# Mutational analysis of a minibinder against RNA polymerase subunit omega

The target is the omega subunit of DNA-directed RNA polymerase from Bacillota. The binding site is largely helical, combining aliphatic side chains with tyrosine, lysine and arginine. The binder is a 90-residue protein that presents a strand and two helices to it.

Target sequence: MSNSMINPSIVNLLEKVDDRYSLVTITSKRSRQLIDGAKPLVDIDSTKPVTVAINEIHEGKITYKTVKEGIK

Starting binder sequence: SGNILKINIRAIVSKDDYKEFKDVYKDLKDLFKPEKKKYKKSKSEDDKSYLNLLKIIIALLRAIIKEYKEKSGGGEDEVEVDVNVEVELV

This is the structural model for those sequences.
């Protein structure tokens, strides 16, 4: 069973994506933006940066292009 | 004992991504230390899950950074990495 307190699980995402490197890249860049005070794009109970980033990716709120060029 | 997660990543890593990964790696290690102390006191599932998330990302970044450094040698802008990472989850 995946970690129910962090949903979706990074383990599940790594197994399902076609491009694991892109997942790592997006997660890394977004986490840093959130650490630096960027506004979360999802409405979840956690403010922890890496948790927020993973949820944003899972909900399709952020993509490789948006991370590199900033939020549109 | 905990679970061992095994992950392979094969990719071409740019110098710009490498520089970003180094910065993120440092920031996440700084986050990891207090979160580990928090979990040891709380023993909560929320703290445990966050530690495992941090462990996974930190381990992946560490492996990519190390192989990039080892292979870049002469200032290449892009390096192919093929990392196999094992992460012991809490």

Every structure and effect on binding described here is computed, and none is measured. Each trial mutates the parent sequence, meaning the best design so far. Residues belong to the binder unless identified as the target's.

## 1. Positions 19, 57, 61 and 63

The first trial combines Lys19 to Asp, Ile57 to Leu, Leu61 to Lys and Ala63 to Gly. Ile57 rests against target Ile10 and Leu61 grazes target Val24 and Ser28, while the others lack stable contacts. Predicted affinity is much lower. Leu57 loses target Ile10, and Lys61 meets target Val24, where its charge is probably unfavourable.

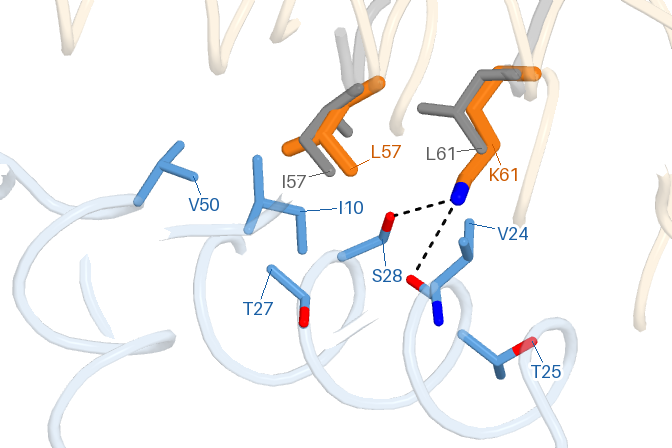
Ile57 to Leu and Leu61 to Lys near target Ile10 and Val24, with old side chains gray, new ones orange and target residues blue. The close-ups each come from a single predicted structure, whose polar contacts are dashed; the text goes by what most predictions agree on, which may be fewer bonds.

## 2. Positions 11 and 27

Ala11 to Asp alters a contact with target Tyr21, and Asp27 to Trp replaces a salt bridge to target Arg32. The variant scores far below the parent sequence and cannot be placed reliably. Added charge at 11 or bulk at 27 may be responsible.

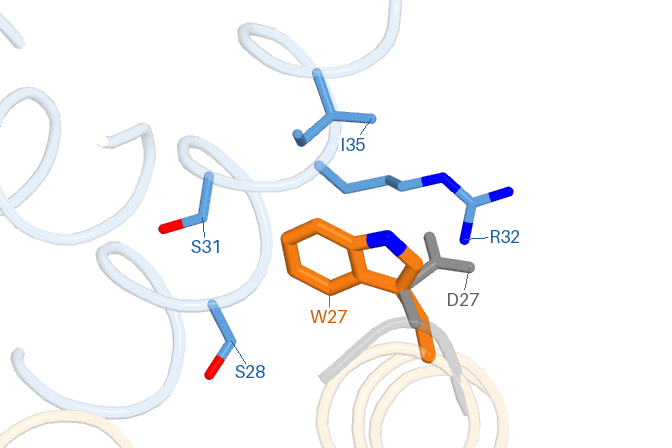
Asp27 to Trp near target Arg32 and Ile35.

## 3. Positions 50 and 64

Tyr50 to Phe removes a hydroxyl beside target Lys48 and Val50, while Ile64 to Ala shortens a side chain touching target Tyr21. The design is predicted to bind far more weakly. Its position on the target is uncertain, leaving the cause unresolved.

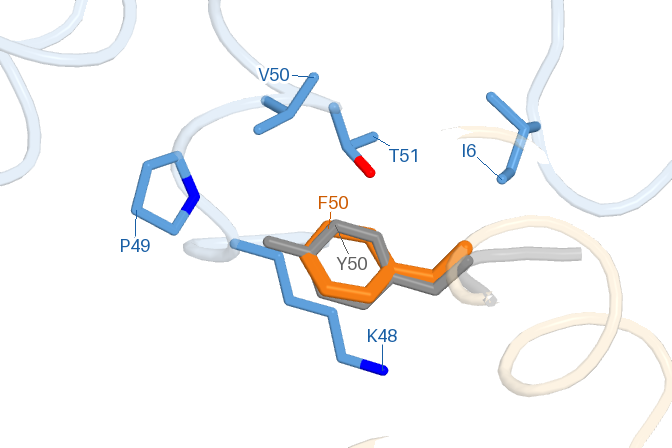
Tyr50 to Phe, overlaid on the parent complex, near target Lys48 and Val50.

## 4. Positions 14, 50, 52 and 56

The mutations are Ser14 to Asp, Tyr50 to Gln, Asn52 to Phe and Ile56 to Gln. Ser14 grazes target Tyr21, Tyr50 meets target Lys48 and Val50, and Ile56 touches target Ile10. A much weaker binder is expected, and no dependable complex emerges. Two glutamines in place of hydrophobic contacts plausibly contribute.

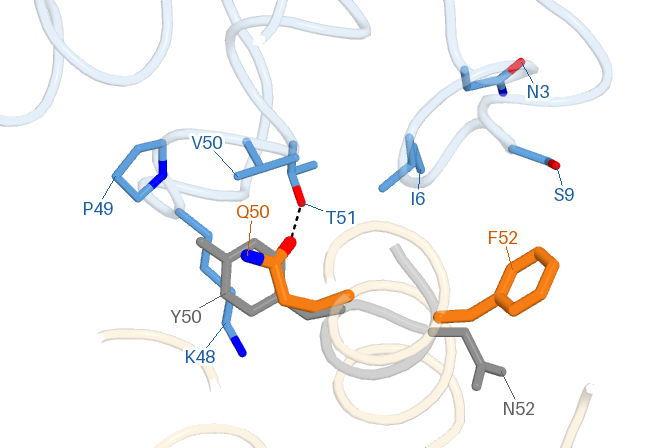
Tyr50 to Gln and Asn52 to Phe with target Ile6, Lys48 and Val50.

## 5. Positions 8, 28, 45 and 56

This trial introduces Asn8 to Tyr, Leu28 to Phe, Glu45 to Phe and Ile56 to Phe. Asn8 makes a backbone hydrogen bond with target Arg20, Leu28 brushes target Ile35 and Val50, and Ile56 contacts target Ile10. Predicted affinity is far lower. The added rings may cause crowding, but no reliable structure confirms this.

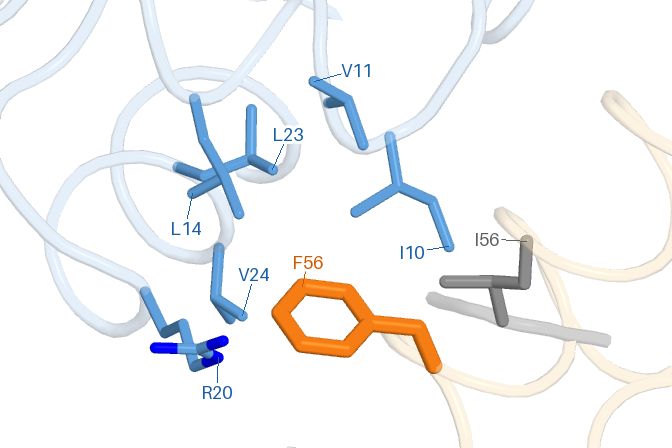
Ile56 to Phe near target Ile10, Val11 and Leu14.

## 6. Positions 7, 21, 24 and 49

Ile7 to Leu, Phe21 to His, Val24 to Ile and Ser49 to Asp come together. Ile7 touches target Leu14, Phe21 meets target Tyr21, Thr25 and Ser28, and Val24 meets target Ser28 and Arg32. Predicted affinity is essentially unchanged, and the parent sequence stays. His21 hydrogen-bonds to target Tyr21 and Ile24 reaches target Lys29, perhaps offsetting Asp17's lost bonds to both.

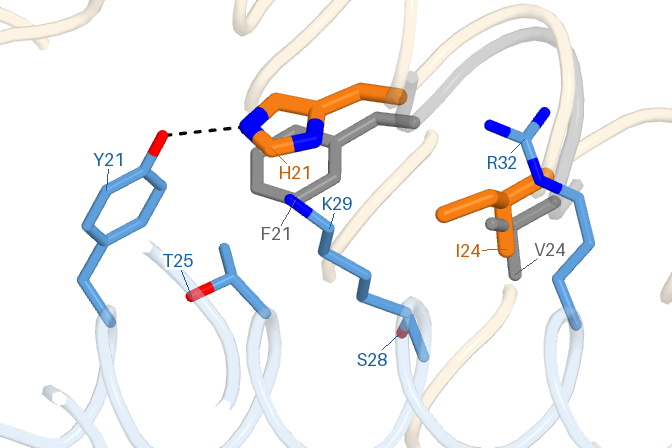
Phe21 to His and Val24 to Ile along target Tyr21, Ser28 and Lys29.

## 7. Positions 5, 23, 50 and 61

The variant carries Leu5 to Asn, Asp23 to Gln, Tyr50 to Trp and Leu61 to Ile. The original residues contact target Val11, Arg32, Lys48 and, lightly, Val24, respectively. It is a far poorer predicted binder, with no well-defined placement. All three Tyr50 replacements share this result, suggesting a sensitive position, although none is tested alone.

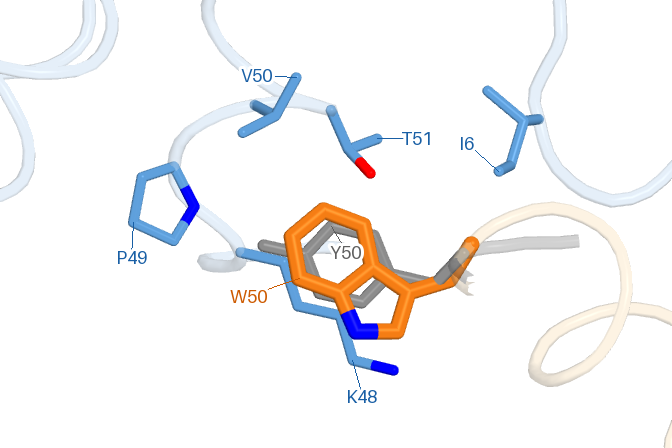
Tyr50 to Trp, overlaid on the parent complex, beside target Lys48 and Val50.

## 8. Positions 17 and 53

Asp17 to Thr removes a carboxylate bonded to target Tyr21 and Lys29. Leu53 to Phe enlarges a residue lying among target Ile10, Val50 and Ile54. The pair scores far below the parent sequence. With the geometry uncertain, lost charge pairing and overpacking are both possible causes.

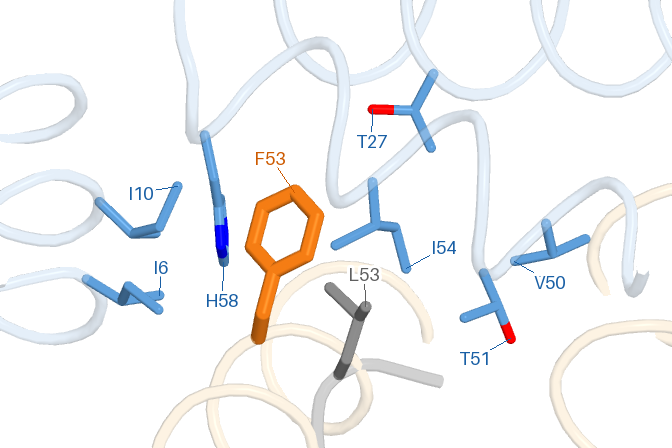
Leu53 to Phe among target Ile10, Val50 and Ile54.

## 9. Positions 57 and 60

Ile57 to Tyr alters a contact with target Ile10, and Leu60 to Phe changes a residue skimming target Leu14 and Val24. Predicted affinity is lower. Yet Tyr57 adds target Val24, Thr27 and Ile54, hydrogen-bonding to the threonine, and Phe60 engages its neighbours more fully. These contacts do not explain the decline.

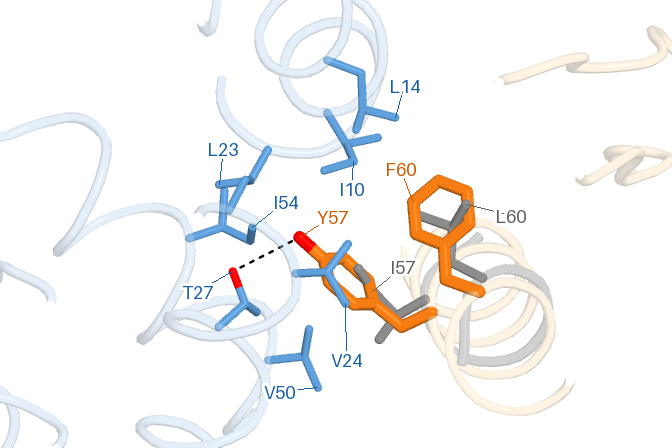
Ile57 to Tyr and Leu60 to Phe with target Ile10, Leu14, Val24 and Thr27.

## 10. Positions 5, 8, 17 and 49

Here the mutations are Leu5 to Ile, Asn8 to Asp, Asp17 to Ile and Ser49 to Tyr. Leu5 touches target Val11, Asn8 bonds to target Arg20, and Asp17 to target Tyr21 and Lys29. The variant is predicted to bind more weakly. Tyr49 gains a hydrogen bond to the backbone of target Pro8, but the bonds lost at 8 and 17 probably outweigh it.

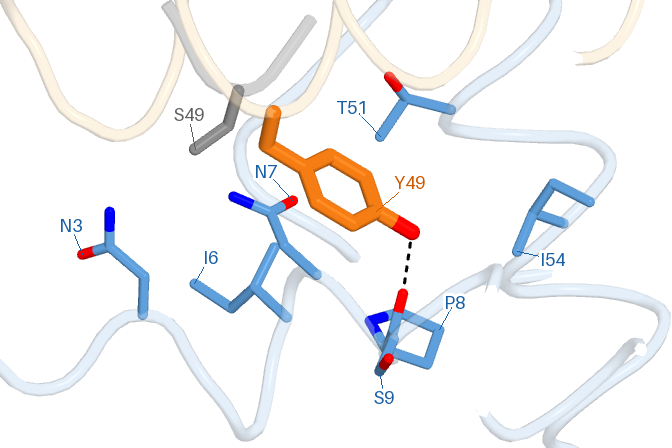
Ser49 to Tyr near target Asn7 and Pro8.

## 11. Positions 24, 49, 57 and 66

Val24 to Ile and Ser49 to Asp return alongside Ile57 to Phe and Lys66 to Asp. Only Val24, on target Ser28 and Arg32, and Ile57, on target Ile10, have stable contacts beforehand. Predicted affinity is higher, and all four mutations enter the parent sequence.

Ile24 adds target Lys29, while Phe57 spans target Ile10, Val24, Thr27 and Val50. A ring without a hydroxyl may suit this largely nonpolar patch, although its effect is not isolated.

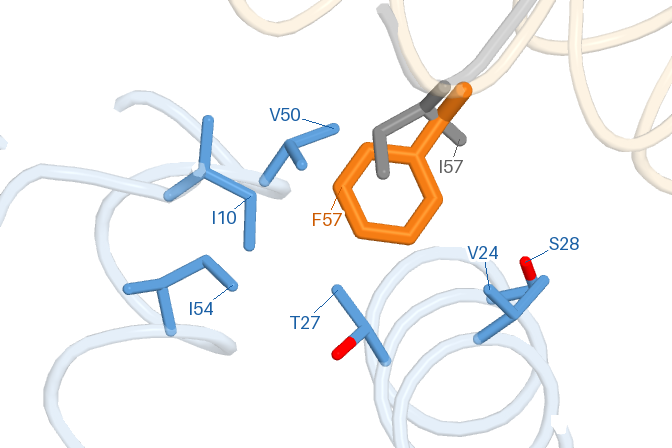
Ile57 to Phe among target Ile10, Val24, Thr27 and Val50.

## 12. Positions 19, 21, 30 and 60

This trial makes Lys19 to Glu, Phe21 to Leu, Asp30 to Lys and Leu60 to Asp. Phe21 touches target Tyr21 and Thr25, and Leu60 skims target Leu14 and Val24. The result is expected to be a much weaker binder. Leu21 keeps both contacts and Asp60 pairs with target Arg20, but Asn8 loses its bond to that arginine. Desolvating a carboxylate against target Val24 is probably costly.

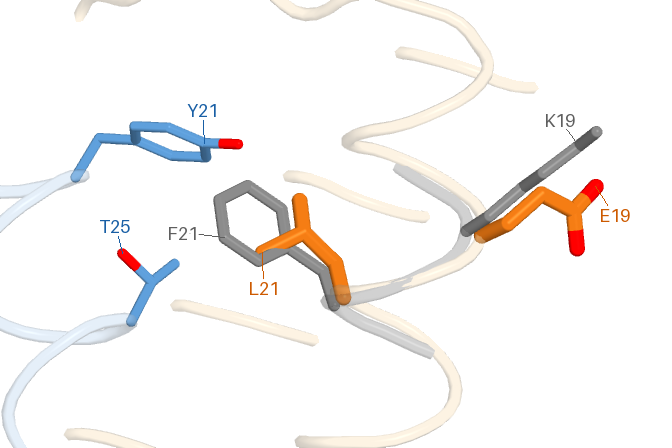
Phe21 to Leu and Lys19 to Glu with target Tyr21 and Thr25, the parent overlaid on the variant complex.

## 13. Positions 23 and 60

Asp23 to Glu lengthens a salt-bridge partner of target Arg32, and Leu60 to Ser shortens the residue near target Leu14 and Val24. The design scores far below the parent sequence. Glu23 loses the bridge, and Ser60, though touching target Val24, offers little hydrophobic surface. Either could account for the drop.

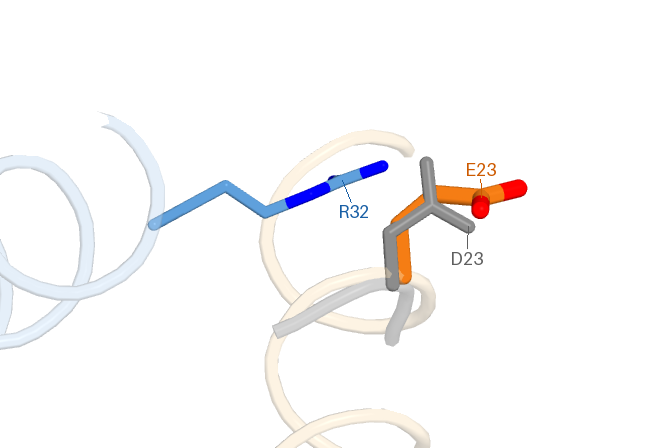
Asp23 to Glu beside target Arg32.

## 14. Positions 21 and 27

Phe21 to Met replaces the ring on target Tyr21 and Thr25, and Asp27 to Val removes a charge paired with target Arg32. Predicted binding is comparable, so neither is retained. Met21 keeps the tyrosine contact and Val27 lies against the arginine, suggesting that packing can substitute for this salt bridge.

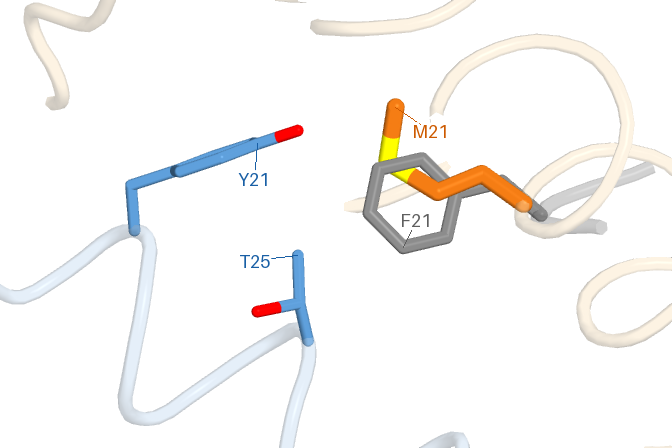
Phe21 to Met beside target Tyr21 and Thr25.

## 15. Positions 27 and 35

Asp27 to Leu and Glu35 to Gln neutralise residues paired with target Arg32 and Lys48, respectively. The variant is predicted to bind more tightly and becomes the parent sequence. Gln35 has no stable partner, while Leu27 rests on target Arg32. Leucine may cover the arginine's aliphatic stem while neighbouring acids satisfy its charge, though either mutation could contribute.

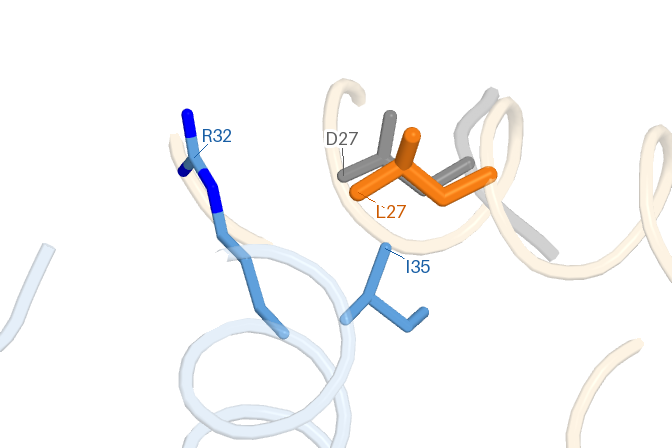
Asp27 to Leu near target Arg32 and Ile35.

## 16. Positions 11 and 25

Ala11 to Gly removes a methyl group touching target Tyr21, and Tyr25 to Lys changes a residue without stable target contact. This is a better predicted binder, and both mutations are kept. Gly11 only grazes the tyrosine, while Ile9 gains target Arg20 and Leu60 settles on target Val24. A small repositioning may help, but the mutated residues' own contacts offer no explanation.

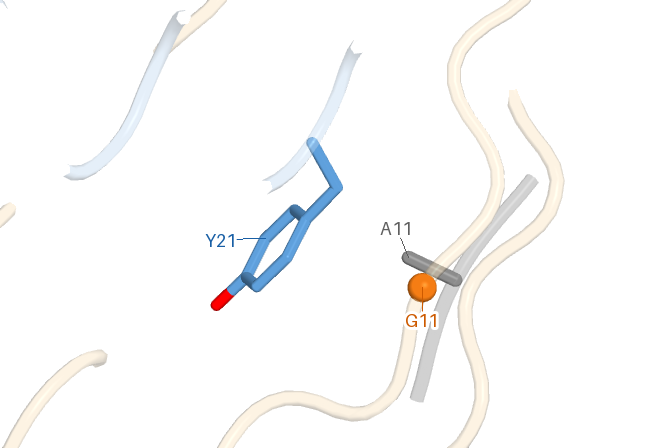
Ala11 to Gly beside target Tyr21.

## The resulting design and the target's preferences

The best design comes from trial 16, with predicted affinity far higher than at the start. It carries Ala11 to Gly, Val24 to Ile, Tyr25 to Lys, Asp27 to Leu, Glu35 to Gln, Ser49 to Asp, Ile57 to Phe and Lys66 to Asp.

Final binder sequence: SGNILKINIRGIVSKDDYKEFKDIKKLLKDLFKPQKKKYKKSKSEDDKDYLNLLKIFIALLRAIIDEYKEKSGGGEDEVEVDVNVEVELV

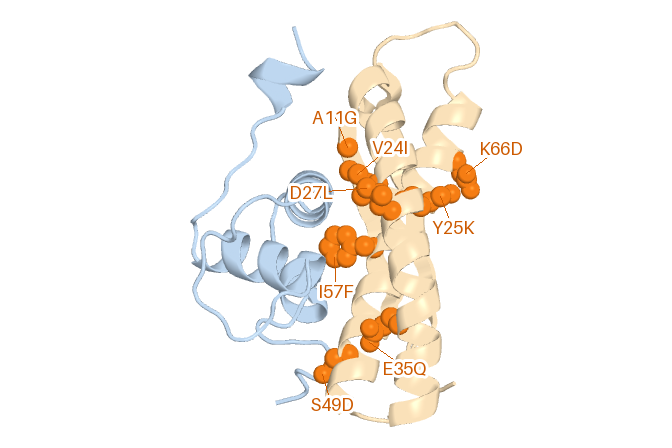
The final complex, with the target pale blue, the binder pale orange and side chains differing from the start as orange spheres.

The predictions favour a hydrophobic centre in which Leu53, Phe57 and Leu60 together cover target Ile10, Val24, Val50 and Ile54, with Tyr50 against target Lys48. Along the strand, aliphatic residues at 5, 7, 9 and 13 meet target Val11, Leu14, Arg20 and Tyr21, supported by Asn8's backbone hydrogen bond. Around target Lys29 and Arg32, they favour acids at 17, 20 and 23 beside aliphatic side chains at 24 and 27. Position 21 appears more tolerant, and position 11 seems to suit a small residue.

Because mutations always come in groups, individual assignments remain inferences. With that caution, the predictions argue against replacing Tyr50, placing polar or charged residues at 56, 60 or 61, and giving up the salt bridges of Asp17 and Asp23.